Fitting a nanobody to a Pseudomonas DUF2188 domain

A histidine sits on a strand of the DUF2188 domain-containing protein from Pseudomonas, offering a flat, polar ring beside a pair of greasy valines. Loops bearing charged side chains border this patch, and here we follow a nanobody as it is mutated against it. All structures and binding effects below are computed, and none has been measured.

The target sequence: MSNYHVVPVGLHWELHIEGSNEALIKADTRLEVVSQLSVFMKRKAGSVKIHTRDDRLEEQRLYTGIDPTGFDQ

The starting nanobody: EVQLVESGGGVVQPGGSLRLSCVASRISSNLYLMAWYRQTPGNQRDWLATIDSDDGTTYADSVKGRFTVSRDNAKNTVYLQMNSLRPEDTALYYCRDILSDYWGQGTLVTVSS

Folding the sequences together gives this model.
């Protein structure tokens, strides 16, 4: 189970696993990164903390890694 | 063990300047996304400034134009240059490695005549 962060970097937004400087997703807006989370987190268990640019408020989403119907591929 | 160590705090007169340092050791994220905060007794920590991997900086309105964040990757250090200090800037100042969610222990700045 891993912790992830969606953070602003320069003029774009990135998804990182906690403690890593590797951008797993990179997009121009926060919403573009967030919109990709369901696909990226498919079959992954973890949490994603979604940051804001100016006050660093966190929103957190939890992913179980399990298909809602109870089946994995 | 990951550590962030702030230093450079002290007592300074209003209108004075200080430069704070935040040295990251061991498993740091190479200072990819670093931020400064401050805290006064009885209050939440207030965000002040962030520096990203492209040297992009952002500042809270309360310090914009007076504070400058910078980085020296060779020394694994982030700086906060504080100019035109006011008594309201008196606080415990913290650095944070955002991607690792680590905080330093803080360095005290007191602005007093």
């Amino acid at each position: 189970m891993s912790n992830y962060h969606v953070v602003p970097v320069g003029l774009h937004w990135e998804l990182h696993i906690e403690g890593s400087n590797e951008a797993l997703i990179k997009a121009d807006t926060r919403l573009e990164v967030v919109s990709q989370l369901s696909v990226f987190m498919k079959r992954k268990a973890g949490s994603v903390k979604i940051h804001t640019r100016d006050d660093r408020l966190e929103e957190q989403r939890l992913y179980t890694g399990i298909d809602p119907t109870g089946f994995d591929q | 063990e990951v550590q962030l160590v702030e230093s450079g705090g002290g007592v300074v007169q209003p209108g004075g300047s200080l430069r704070l340092s935040c040295v990251a050791s061991r498993i740091s994220s190479n200072l990819y996304l670093m931020a400064w905060y401050r805290q006064t007794p009885g209050n939440q920590r207030d965000w002040l400034a962030t520096i990203d991997s492209d040297d992009g900086t952002t500042y809270a309105d309360s310090v914009k134009g007076r504070f400058t964040v910078s980085r020296d990757n060779a020394k694994n250090t982030v700086y906060l240059q504080m100019n035109s200090l006011r008594p309201e800037d008196t606080a415990l100042y913290y650095c944070r490695d955002i991607l690792s969610d680590y905080w330093g222990q803080g360095t005290l700045v007191t602005v007093s005549s």

Numbering runs sequentially along each chain and follows no antibody scheme. In the starting model, the binder's Y32 and L33 (CDR1), D52 (CDR2) and L99 (CDR3) gather around the target's V7, V9 and H16. The binder's R96 and D101 form salt bridges with the target's E58 and K49. Each step mutates the running best, initially this design, and is compared with it.

Step 1. D54V, in the binder's CDR2, is predicted to bind more tightly. The aspartate only grazes the target's V9 and G10, and the valine only grazes G10, so these contacts do not explain the gain. Shedding a charge beside a nonpolar patch may help. D54V joins the running best, in which the binder's R96 now pairs with the target's D55.

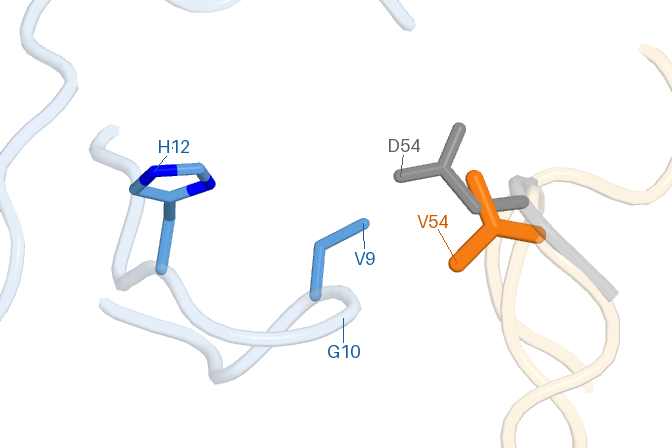
D54V near the target's V9, G10 and H12, with the old side chain gray, the new one orange and target residues blue. Each close-up shows one of several predicted models, with close polar atoms joined by dashes; the text counts only contacts that most of the models share.

Step 2. N30S and Y32H, both in CDR1, together rank far lower. The binder's N30 merely brushes the target's N21, whereas Y32 lies against V9, H16 and N21 and hydrogen bonds to E14. The variant has no reliable docked arrangement. The tyrosine has more to lose, but this pair cannot separate the two effects.

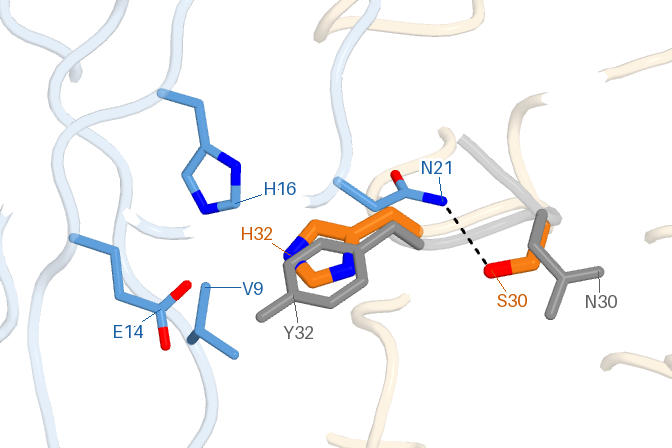
Y32H and N30S, with the target's V9, E14, H16 and N21.

Step 3. Y32H alone is expected to be a much weaker binder. Again the model cannot place the nanobody with confidence, so this mutation is enough to produce a drop like the previous one. Histidine is shorter and more polar than tyrosine, and in this setting it probably cannot both cover the target's V9 and reach E14.

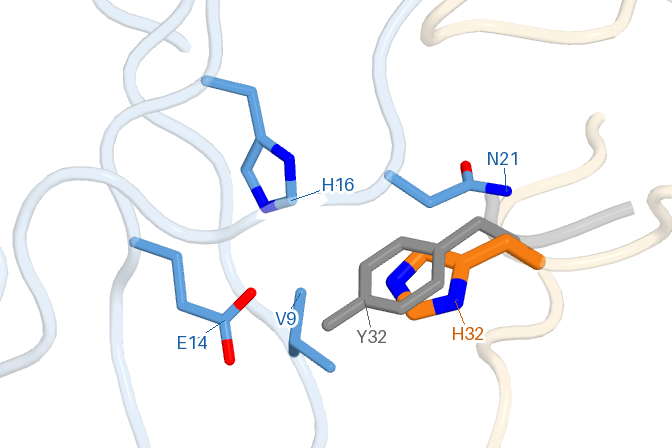
Y32H, with the target's V9, E14, H16 and N21.

Step 4. With Y32K, the design ranks far lower. Lysine could in principle pair with the target's E14, but no dependable complex emerges. A flexible, charged chain seems a poor substitute for a broad ring lying against V9 and H16.

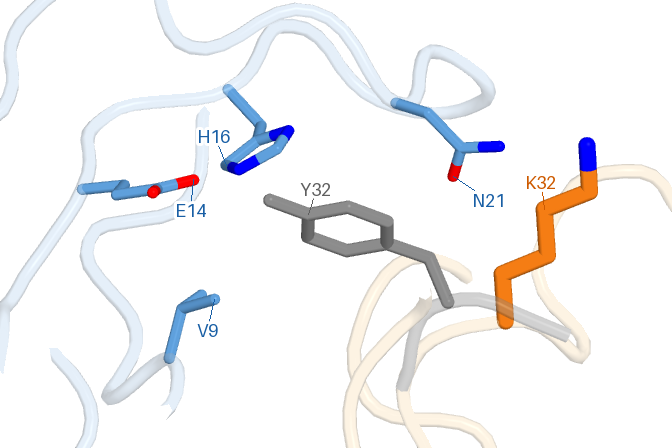
Y32K, with the target's V9, E14, H16 and N21.

Step 5. L33Y in CDR1, combined with D52Q in CDR2, is predicted to bind more weakly. The binder's L33 rests on the target's V7, while D52 touches V9 and hydrogen bonds to the backbone of G10. Both replacements are larger and might crowd these close contacts, but the variant's placement is uncertain and either could be responsible.

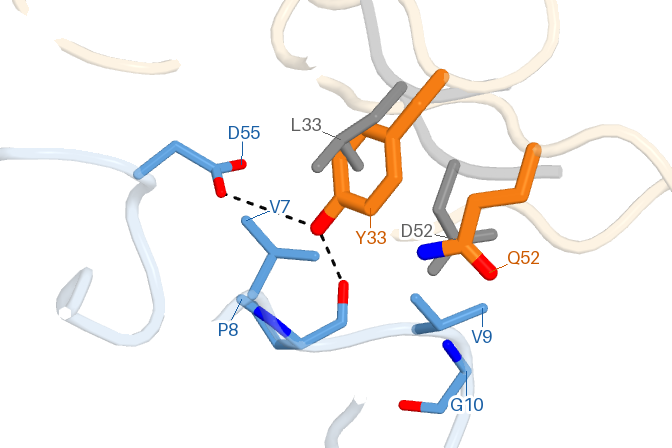
L33Y and D52Q, with the target's V7, P8, V9, G10 and D55.

Step 6. T58D in CDR2 and L99Q in CDR3 give a design expected to be a far weaker binder. In the running best, T58 leans on the target's R53, and L99 nestles against H5, V7 and H16 while making a backbone hydrogen bond with G19. No convincing binding mode remains. Glutamine puts a polar amide into a spot filled by hydrocarbon, a plausible cost, though T58D may contribute.

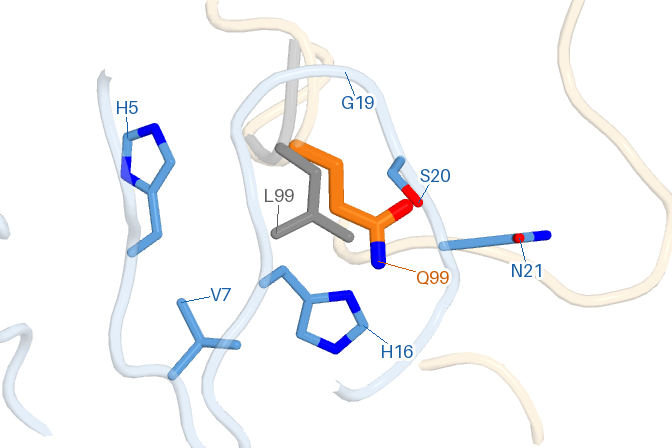
L99Q, with the variant laid onto the earlier design's pose, near the target's H5, V7, H16, G19, S20 and N21.

Step 7. The double mutation Y32Q and D52Q ranks much lower. It replaces the binder's ring over the target's V9, H16 and N21, along with the aspartate that holds the backbone of G10. The model no longer settles on a complex. Disturbing both partners of V9 at once may be too much, though their shares are unknown.

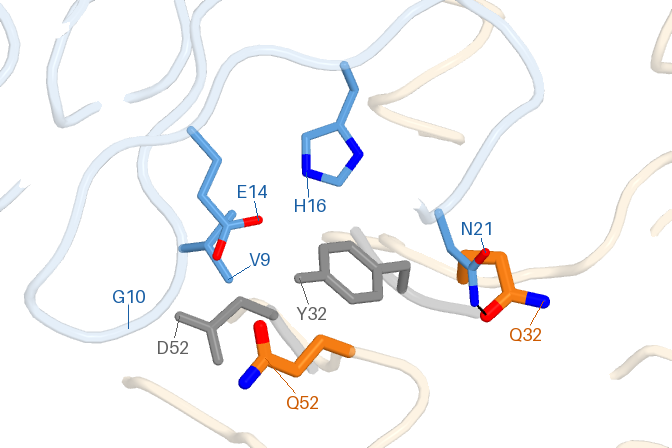
Y32Q and D52Q, with the target's V9, G10, E14, H16 and N21.

Step 8. S29F in CDR1, paired with T58D, is predicted to bind more weakly. The binder's D58 does form a salt bridge with the target's R53, where threonine simply rested against it. Meanwhile, F29 finds no lasting partner, where serine lightly touched G19 and N21. An exposed salt bridge often earns little because water already satisfies both charges, but the loss cannot be pinned on either mutation.

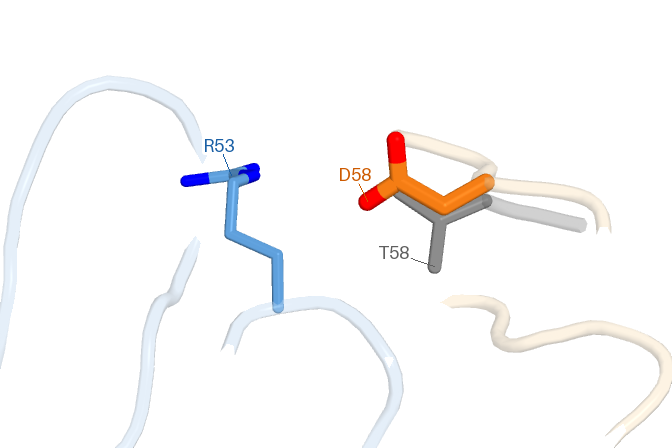
T58D beside the target's R53.

Step 9. Y32F ranks lower. Phenylalanine keeps the ring contacts with the target's V9, H16 and N21, but has no hydroxyl to hydrogen bond with E14. This clean comparison suggests that the ring holds the binding mode together in this design and the hydroxyl adds to it.

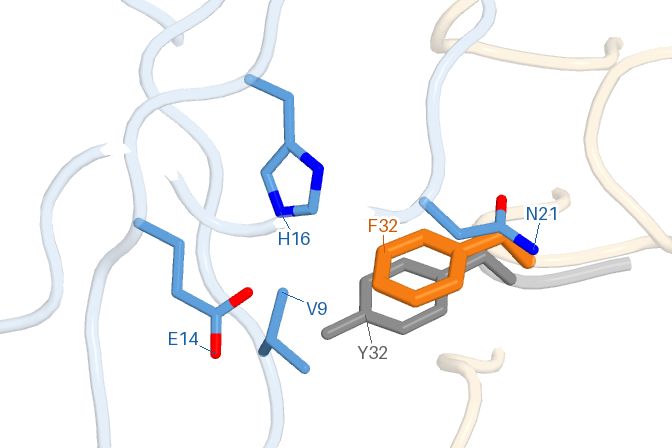
Y32F, with the target's V9, E14, H16 and N21.

Step 10. R96I with L99T, both in CDR3, is expected to be a much weaker binder. Isoleucine cannot reproduce the arginine's salt bridge with the target's D55, and threonine offers less nonpolar surface than leucine to H5, V7 and H16. The variant's docking is unreliable, and either loss could account for that.

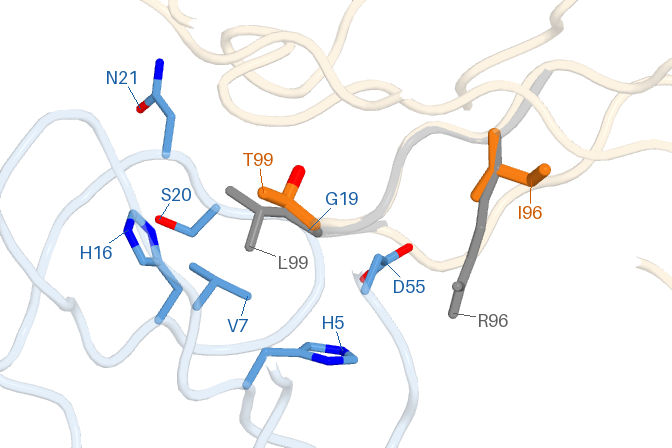
L99T and R96I, with the variant laid onto the earlier design's pose, near the target's H5, V7, H16, G19, S20, N21 and D55.

Step 11. L33H is predicted to bind more weakly. The binder's leucine makes a simple hydrophobic contact with the target's V7, and with histidine there the model yields no trustworthy arrangement. A small polar ring is probably a poorer cover for that valine.

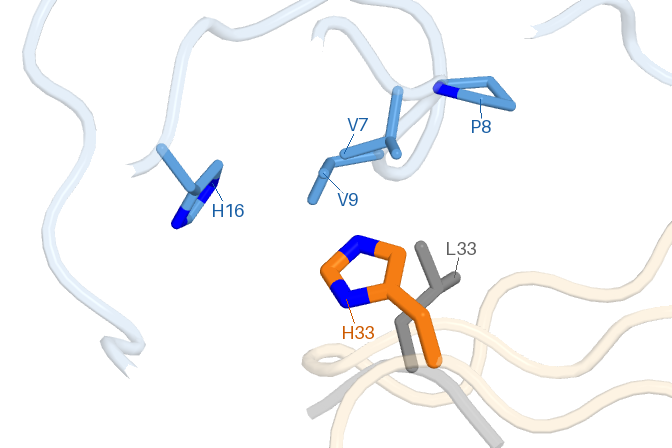
L33H, with the target's V7, P8, V9 and H16.

Step 12. Combining Y32T and R96E leaves the design ranked far lower. Threonine is too short to be likely to span the tyrosine's contacts with the target's V9, H16 and E14. Glutamate puts a negative charge where arginine paired with the target's D55. The complex becomes ill defined, and both mutations are plausible causes.

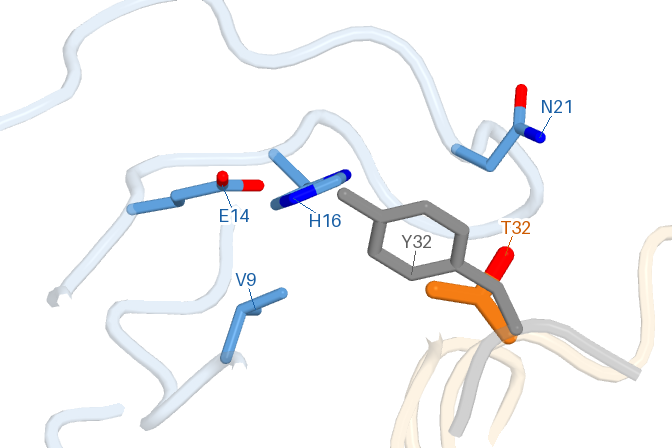
Y32T, with the target's V9, E14, H16 and N21.

Step 13. S28N in CDR1 plus L99H in CDR3 is expected to be a weaker binder. Both original residues hydrogen bond to the backbone of the target's G19, and L99 also fills the space by H5, V7 and H16. With no firm placement for the variant, we can only infer that a longer side chain at 28, a more polar one at 99, or both, fit less well.

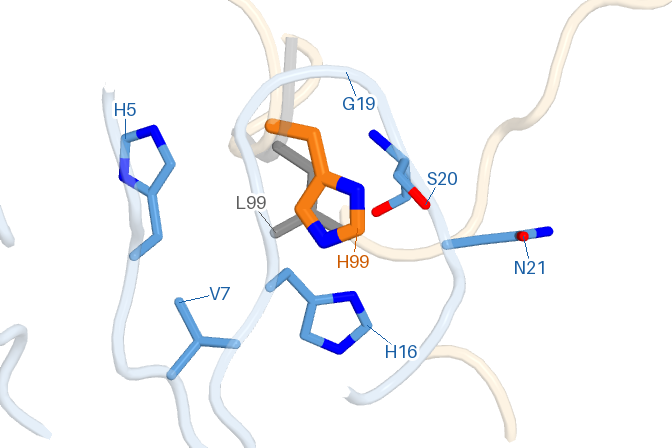
L99H, with the variant laid onto the earlier design's pose, near the target's H5, V7, H16, G19, S20 and N21.

Step 14. D52T on its own ranks far lower. The binder's aspartate lies against the target's V9 and hydrogen bonds to the G10 backbone, and with threonine the model loses its hold on the binding mode. A carboxylate is a good acceptor for a backbone NH, and its reach and geometry may be hard to imitate.

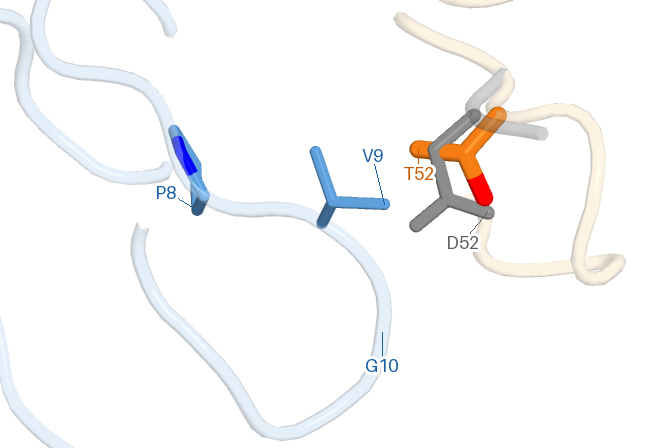
D52T, with the variant laid onto the earlier design's pose, near the target's P8, V9 and G10.

Step 15. Y32H together with L33W is predicted to bind much more tightly. Where leucine touched only the target's V7, tryptophan covers V7 and H16 and hydrogen bonds to the backbone of P8. H32 gives up the tyrosine's contacts with V9, H16 and E14, but stays against N21 and hydrogen bonds to it. Elsewhere, the binder's A35 and Y37 take over from W47 against the target's D55, with Y37 bonding to its backbone, and L99 leaves V7 and H16. Since Y32H alone ranks far lower, L33W makes the difference in this pair, probably by supplying the large ring over H16 from a new position. W33 is never tested beside Y32, so whether the histidine itself helps is unknown. Both mutations enter the running best.

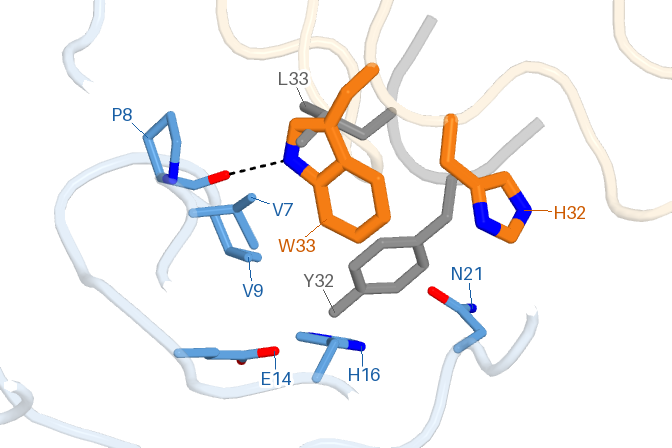
Y32H and L33W, with the target's V7, P8, V9, E14, H16 and N21.

Step 16. R96L, in CDR3, is expected to be a far weaker binder. It removes the salt bridge with the target's D55, and the nanobody can no longer be positioned reliably. This single mutation supports the idea that the acidic loop needs a positive partner, which leucine cannot be.

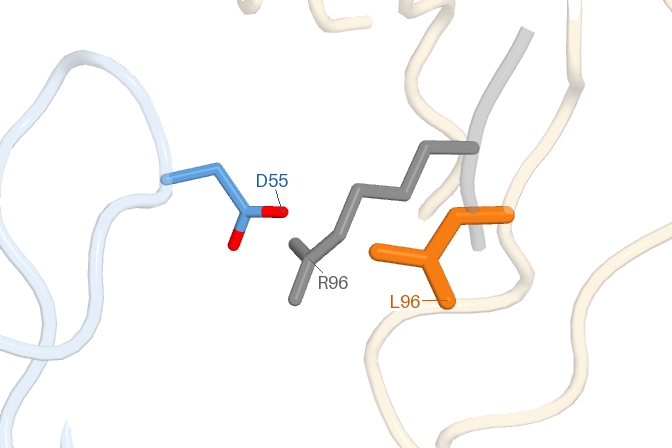
R96L beside the target's D55.

Step 17. S29L and W33H, both in CDR1, rank much lower as a pair. The binder's S29 has no persistent contact, while W33 spans the target's V7 and H16 and bonds to the P8 backbone. No credible complex results. Shrinking the ring is the likelier cause, in line with step 11, although S29L is not tested separately.

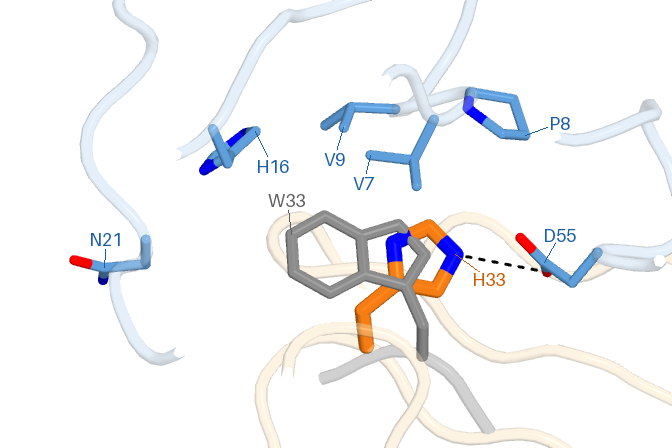
W33H, with the target's V7, P8, V9, H16, N21 and D55.

Step 18. N30S ranks about the same. Neither asparagine nor serine at this CDR1 position keeps a steady contact with the target, so there is little to gain or lose. The running best retains N30.

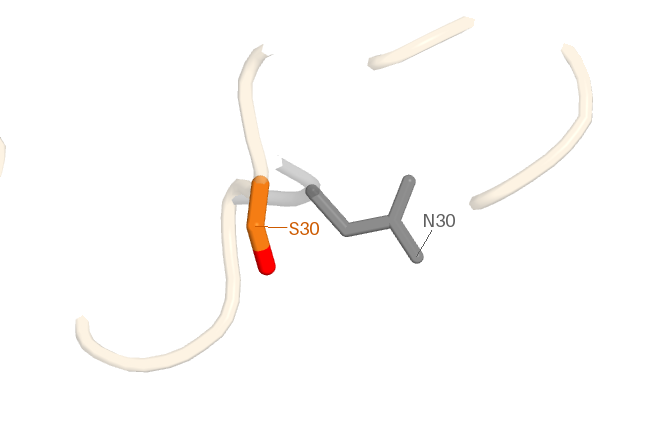
N30S, with no target residue close enough to be drawn.

The best design overall is the one from step 15, carrying Y32H, L33W and D54V. It ranks far higher than the start, though its predicted interface is only moderately confident.

The final sequence: EVQLVESGGGVVQPGGSLRLSCVASRISSNLHWMAWYRQTPGNQRDWLATIDSVDGTTYADSVKGRFTVSRDNAKNTVYLQMNSLRPEDTALYYCRDILSDYWGQGTLVTVSS

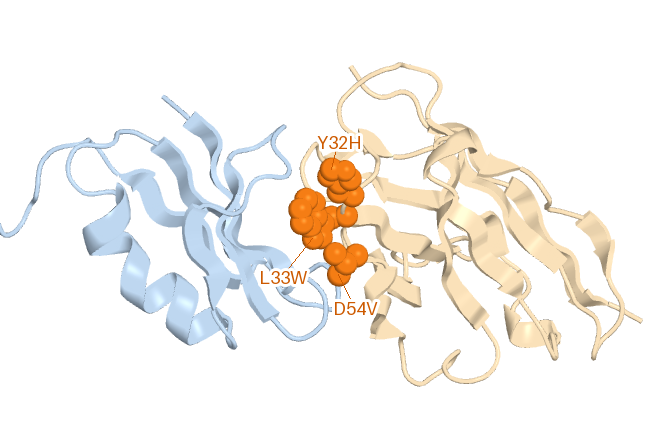
The final complex, with the target pale blue, the binder pale orange and side chains that differ from the start as orange spheres.

What does this target want from a binder? Above all, the predictions favor a large aromatic ring from CDR1 over the target's H16 and a neighboring valine, ideally with a hydrogen bond as well. Tyrosine at binder position 32 can do this, but the best arrangement uses tryptophan at 33, with histidine at 32 meeting the target's N21.

Around that core, they favor aspartate at binder position 52 for the target's G10 backbone, and arginine at 96 for the target's D55, which the framework's Y37 also hydrogen bonds. Valine is preferred to aspartate at binder position 54, beside V9. Leucine at 99, finally resting on the target's H5 and H51, looks worth keeping, although its polar replacements are only tested alongside other mutations.

The predictions argue against leaving CDR1 without a large ring, swapping D52 for threonine, or taking the positive charge from position 96. They also caution against judging a mutation out of context: a new salt bridge to the target's R53 does not lift its design, and the same Y32H appears in both a far lower-ranked variant and the best one.